The starting design was a 124-residue nanobody set against a helix-turn-helix transcriptional regulator from Eubacteriales, with all three CDR loops touching it. Structures and outcomes here were all computed, so each verdict reflects a prediction and not a measured affinity.

Target sequence: MGKELQKRKERRGNTLHVDVNRLKGKTVERGMTGEEMAKELGISQSTYYRKLGSGGVTFTLAQTFKIADILNLSESERIAIFFAD

Starting nanobody: QVQLQESGGGLVQPGGSLRLSCAASGRSSRISVMGWFRQAPGKGREFVASIRWVGGITDYTDSVKGRFTISRDNAKNTMYLQMNNLKPEDTATYYCARRERFYGYRDPENYDHWGQGTQVTVSS

Modelled complex:
Amino acid sequence: MGKELQKRKERRGNTLHVDVNRLKGKTVERGMTGEEMAKELGISQSTYYRKLGSGGVTFTLAQTFKIADILNLSESERIAIFFAD
Amino acid sequence: QVQLQESGGGLVQPGGSLRLSCAASGRSSRISVMGWFRQAPGKGREFVASIRWVGGITDYTDSVKGRFTISRDNAKNTMYLQMNNLKPEDTATYYCARRERFYGYRDPENYDHWGQGTQVTVSS
């Protein structure tokens, strides 16, 4: 499991590349609203939607870990969302 | 106010089964989680299992996977823990708890609402 993440990091140089559509899709799949995601992250709803609208590149690393916990993401889902090609 | 009351504990032989119940009062938010924790003498409370209000997503500590099943009856506002193939190391006081957030649900220090506990003893 860590080998695939390591390979993506090596190709990308640890650059965060967010698949915002997959993040939104997983959010809907888990039955969550954007307002609830913002509350879980400790940010305003407007800030959350602004981060999504900016391609997710302004999420901090800590926020990506919280999102993975909040949405109960598998390792493959974490890679697909936050280390997208 | 949220009030939680556990029941269903008891003495059972190894390999046996028990079903714990946690009757809850008060409203649940969509982002709440209910959990079971256990505490053996001289040890801290440890996470056993959880179930989320939204989506019914469950989680378990590794040592109980395949043996314990958490479930919820929304009409009765009651959570259950079915414990099968019980082992002596499962002996503990079992507590139900509620948290109004998803993140950090494995950490007992994040829970503000607790039941009184019910004793489970697994002994020959």

Numbering runs sequentially along each chain, not by an antibody scheme. In CDR1, the binder's R30 and I31 met the target around G31, M32 and E36. In CDR2, R52 hydrogen-bonded to the backbone of target D69 and I70, while V54 and I57 rested on target G31 and target R30. CDR3 lay across target M32, E40 and D69. Each candidate was built on, and compared with, the best design so far, called the template.

The interaction made by the R30H candidate was predicted to lose strength against the template. Arginine had formed a salt bridge with target E36 and a hydrogen bond to the G31 backbone. Histidine, shorter and mostly uncharged, probably could not do both, although it gave no reliable pose to inspect.

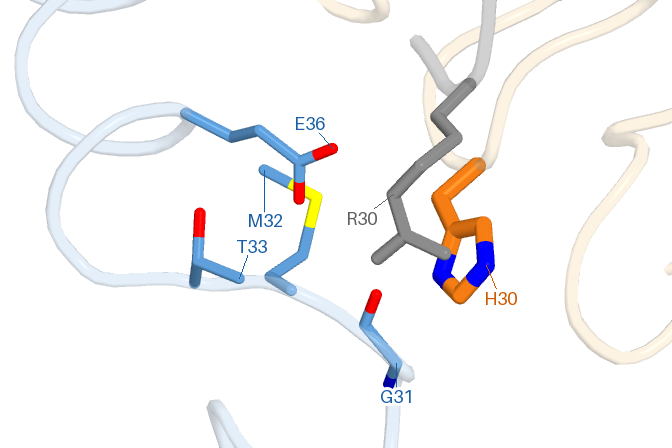
R30H near target G31, M32, T33 and E36, with the old side chain gray, the new one orange and target residues blue. The close-ups each come from a single predicted structure, whose polar contacts are dashed; the text counts only contacts that most of the models share.

The CDR2 mutation I57T was classed as reducing predicted affinity. Isoleucine had leaned on the target's R30. The candidate could not be placed with confidence, but threonine's smaller nonpolar surface plausibly packed less well.

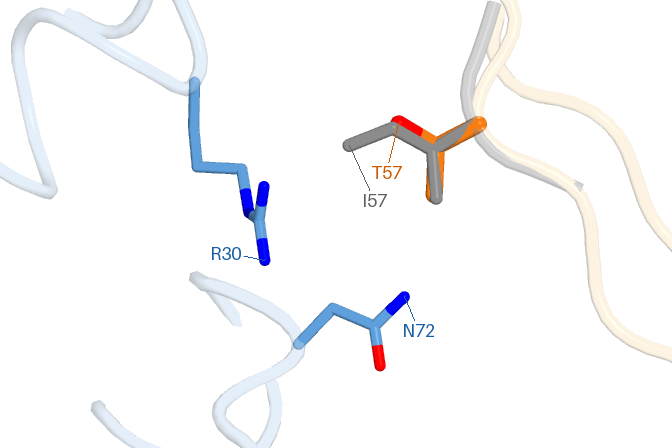
I57T overlaid on the template's pose, near target R30 and N72.

With R52V, the modelled complex was likely far looser than the template's. No dependable pose emerged. Valine's side chain cannot donate hydrogen bonds, so the result suggested that arginine's bonds to the backbone of target D69 and I70 were an important anchor.

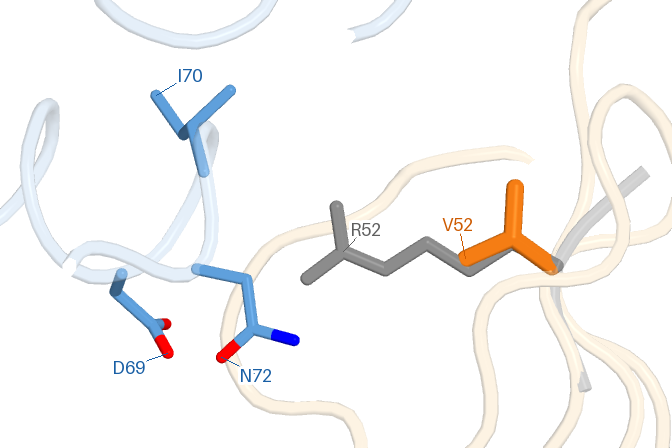
R52V overlaid on the template's pose, near target D69, I70 and N72.

The I31P candidate lost computed binding strength. Isoleucine had nestled against target M32, E36 and K39. Proline may have reduced that packing or bent CDR1, but the structure was too uncertain to say which.

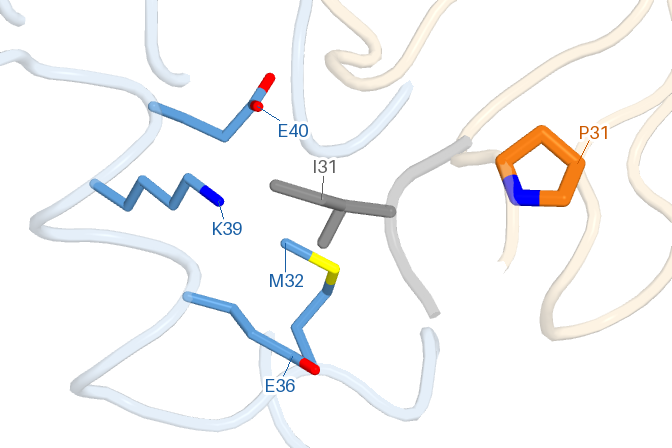
I31P overlaid on the template's pose, near target M32, E36, K39 and E40.

In CDR3, Y105I was predicted to be affinity-reducing. Tyrosine had only grazed target D69, and the candidate had no trustworthy pose, so the contacts did not explain the loss.

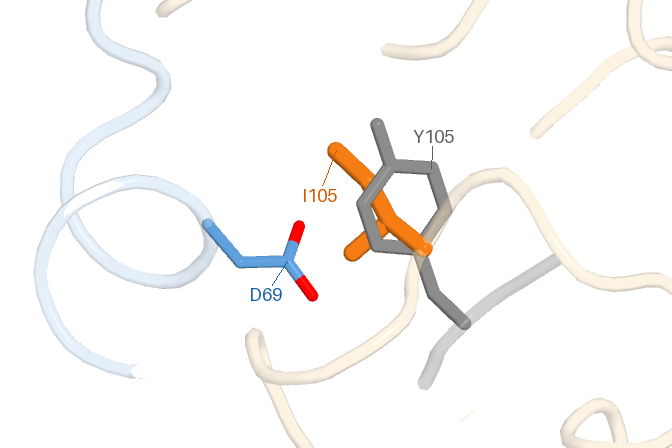
Y105I beside target D69.

The complex bearing both R101Y and F102Q was expected to be much looser. R101 had rested on target E40, while F102 had covered M32 and bonded to E40 through its own backbone. Removing a positive charge near glutamate or placing a polar amide against methionine could each have hurt, and the unsettled pose did not separate them.

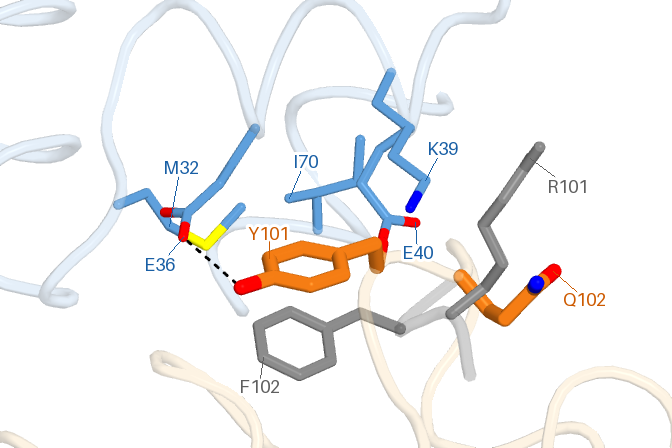
R101Y and F102Q near target M32, E36, K39, E40 and I70.

The F102Y candidate's predicted interaction weakened against the template. Tyrosine added only a hydroxyl to the ring that had contacted target M32. That nonpolar spot may have tolerated the extra length or polarity poorly, though no firm pose confirmed it.

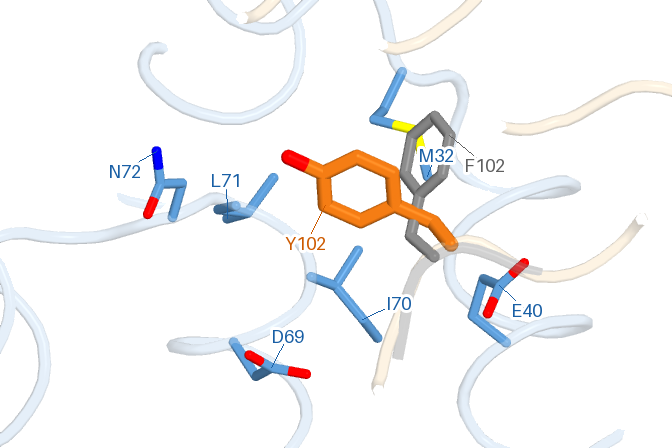
F102Y near target M32, E40 and D69 through N72.

Y103K was classed as sharply reducing predicted affinity. Tyrosine had engaged target E40 only through its main chain, which lysine shares, and the new placement was uncertain. The contacts therefore left the size of the drop unexplained.

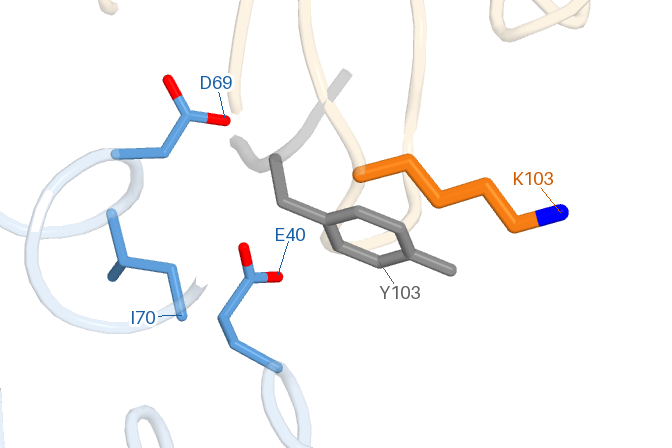
Y103K overlaid on the template's pose, near target E40, D69 and I70.

With Y103L, the modelled complex was likely tighter, and this candidate became the template. Leucine kept the main-chain bond to target E40 and added packing against K66 and I70. Elsewhere, binder I31 traded target M32 for E40, and binder G104 lost its bond to D69. Nonpolar contact with isoleucine and lysine's hydrocarbon stem apparently outweighed the losses. The nearness of target K66 also suggested that lysine at this position might have been repelled.

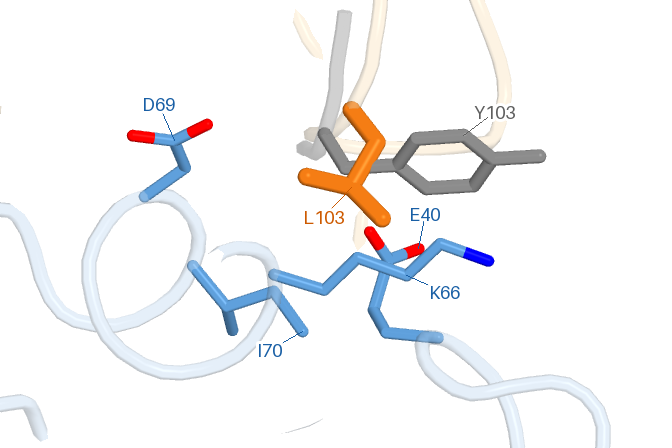
Y103L near target E40, K66, D69 and I70.

The candidate combining F102L and L103W gained predicted strength, and both mutations were carried forward. L102 kept phenylalanine's contacts and also packed against target E40 and I70. W103 spread over target E40, K66, D69 and I70, with a side-chain hydrogen bond to the E40 backbone in place of leucine's main-chain bond.

Neighbouring binder residues gathered around target D69: G104 regained its hydrogen bond, Y105 settled against it and R106 formed a salt bridge. Binder V54 left target G31, and R101 lost a bond to the E40 backbone. CDR3 seemed better seated overall, but neither mutation could be credited alone.

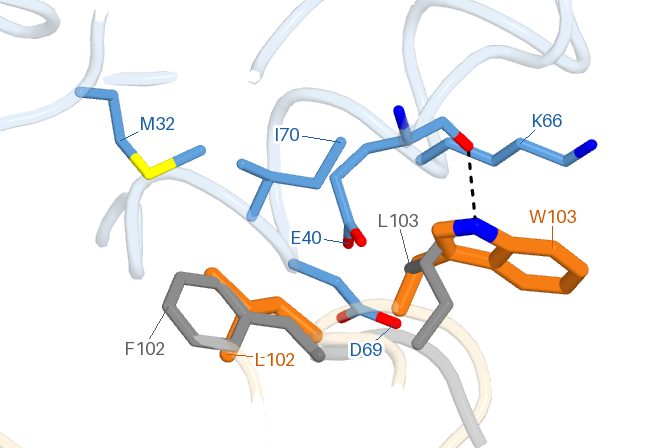
F102L and L103W near target M32, E40, K66, D69 and I70.

The CDR2 mutation D59N was computed to be affinity-enhancing and joined the template. Aspartate had made no lasting contact, whereas asparagine hydrogen-bonded to target N72. The amide supplied a donor at almost the same size, and shedding a negative charge may also have helped near this acidic site.

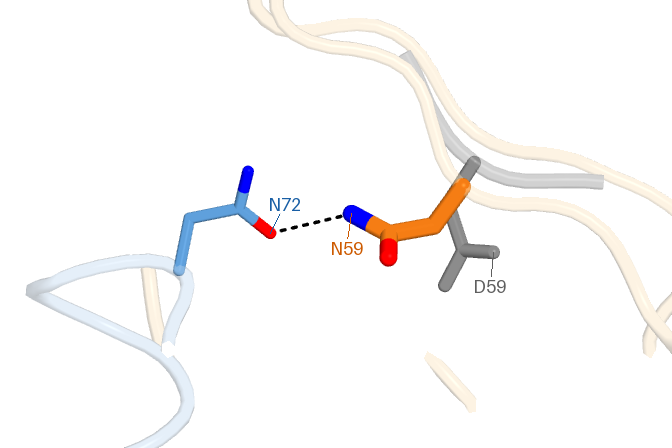
D59N beside target N72.

When I57T was made on this template, the predicted complex was far looser. Isoleucine now lay against target N72, the partner of binder N59. Threonine again gave no reliable pose, consistent with a need for the larger nonpolar side chain in both settings.

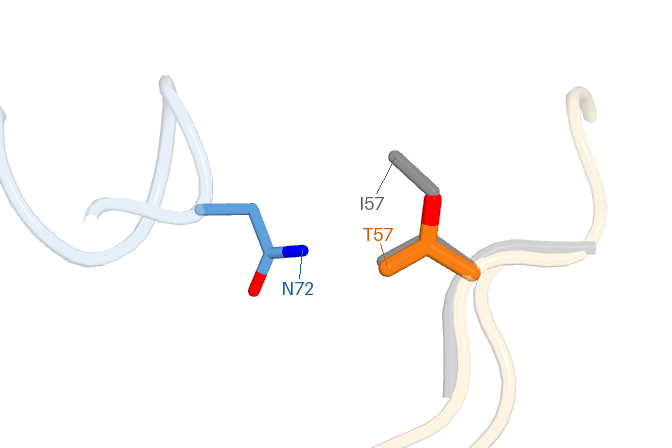
I57T overlaid on the template's pose, beside target N72.

The candidate with I31Y and Y105F kept about the predicted strength of the template, which stayed unchanged. Y31 rested on target E40, which isoleucine had only brushed, and F105 contacted D69 as tyrosine had. Unless their effects cancelled, neither the added packing nor the missing hydroxyl mattered much.

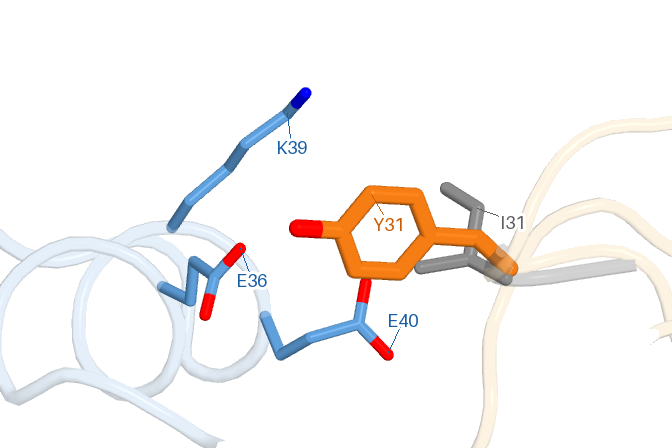
I31Y near target E36, K39 and E40.

The pair R30Q and G104I was classed as strongly reducing predicted affinity, and its pose was doubtful. Glutamine could not preserve binder R30's salt bridge to target E36. Isoleucine may also have crowded the loop where glycine's backbone had bonded to target D69. Either mutation, or both, could have been responsible.

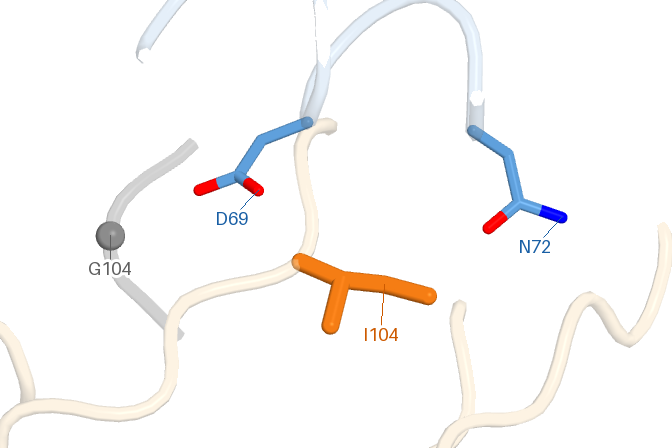
G104I overlaid on the template's pose, near target D69 and N72.

With W103S, the computed complex was likely much looser. Serine made a main-chain bond to target E40 and touched D69, but gave up tryptophan's packing on E40, K66 and I70. Binder Y105 also came away from D69. A small polar side chain apparently left too much of this surface uncovered.

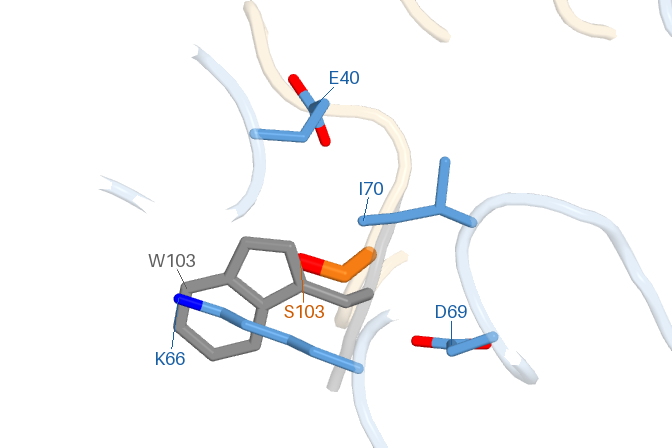
W103S near target E40, K66, D69 and I70.

The interaction made with I31N and R101Y roughly matched the template's predicted strength, and neither mutation was kept. N31 turned a glancing contact with target E40 into a hydrogen bond, while Y101 retained arginine's packing there without the salt bridge. One polar contact may have compensated for the other.

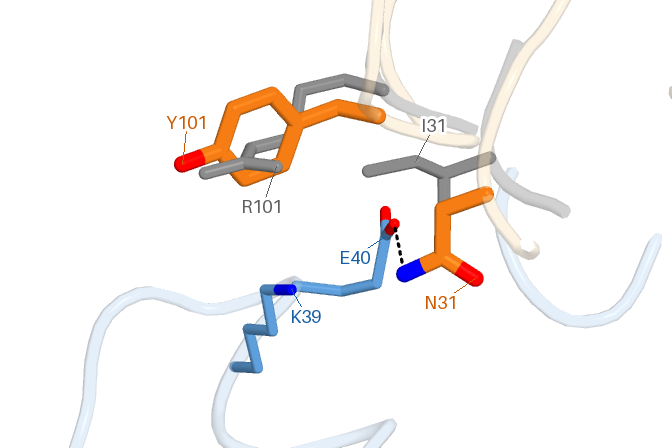
I31N and R101Y near target K39 and E40.

W103V was predicted to be strongly affinity-reducing. Valine still touched target E40, K66 and I70, but missed D69 and bonded to E40 only through its main chain. Binder L102 lost contact with I70, although R101 gained a bond to the E40 backbone. Nonpolar character alone seemed insufficient without tryptophan's breadth and ring NH.

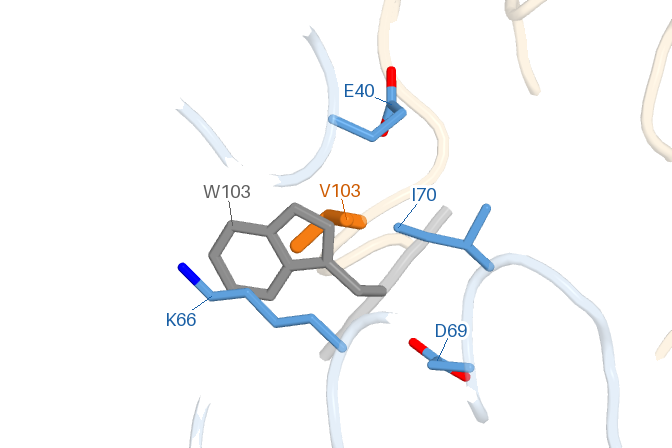
W103V near target E40, K66, D69 and I70.

The best design overall carried D59N, F102L and Y103W relative to the start. It had a confidently modelled interface and was predicted to bind far better than the starting nanobody.

Final sequence: QVQLQESGGGLVQPGGSLRLSCAASGRSSRISVMGWFRQAPGKGREFVASIRWVGGITNYTDSVKGRFTISRDNAKNTMYLQMNNLKPEDTATYYCARRERLWGYRDPENYDHWGQGTQVTVSS

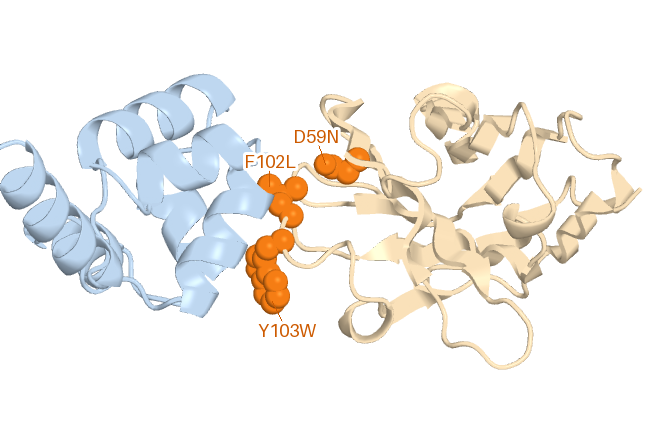
The final complex, with the target pale blue, the binder pale orange and side chains that differ from the start as orange spheres.

Against this target, the predictions favored a CDR3 that bridged E40 on one helix and K66, D69 and I70 on another. Tryptophan at binder position 103 supplied broad packing and a hydrogen bond, with nonpolar L102 against target M32 and I70, and with G104, an aromatic residue at 105 and R106 around target D69. In the other loops, the predictions favored arginine at 30 for target E36, arginine at 52 for the D69 and I70 backbone, and isoleucine at 57 with a neutral amide at 59 for target N72.

Binder positions 31 and 101 accepted some alternatives in paired mutations. The choices to avoid were a small side chain or lysine at 103, tyrosine at 102, proline at 31, threonine at 57, isoleucine at 105, loss of the arginine at 30 or 52 and, less certainly, glutamine at 102 or bulk at 104.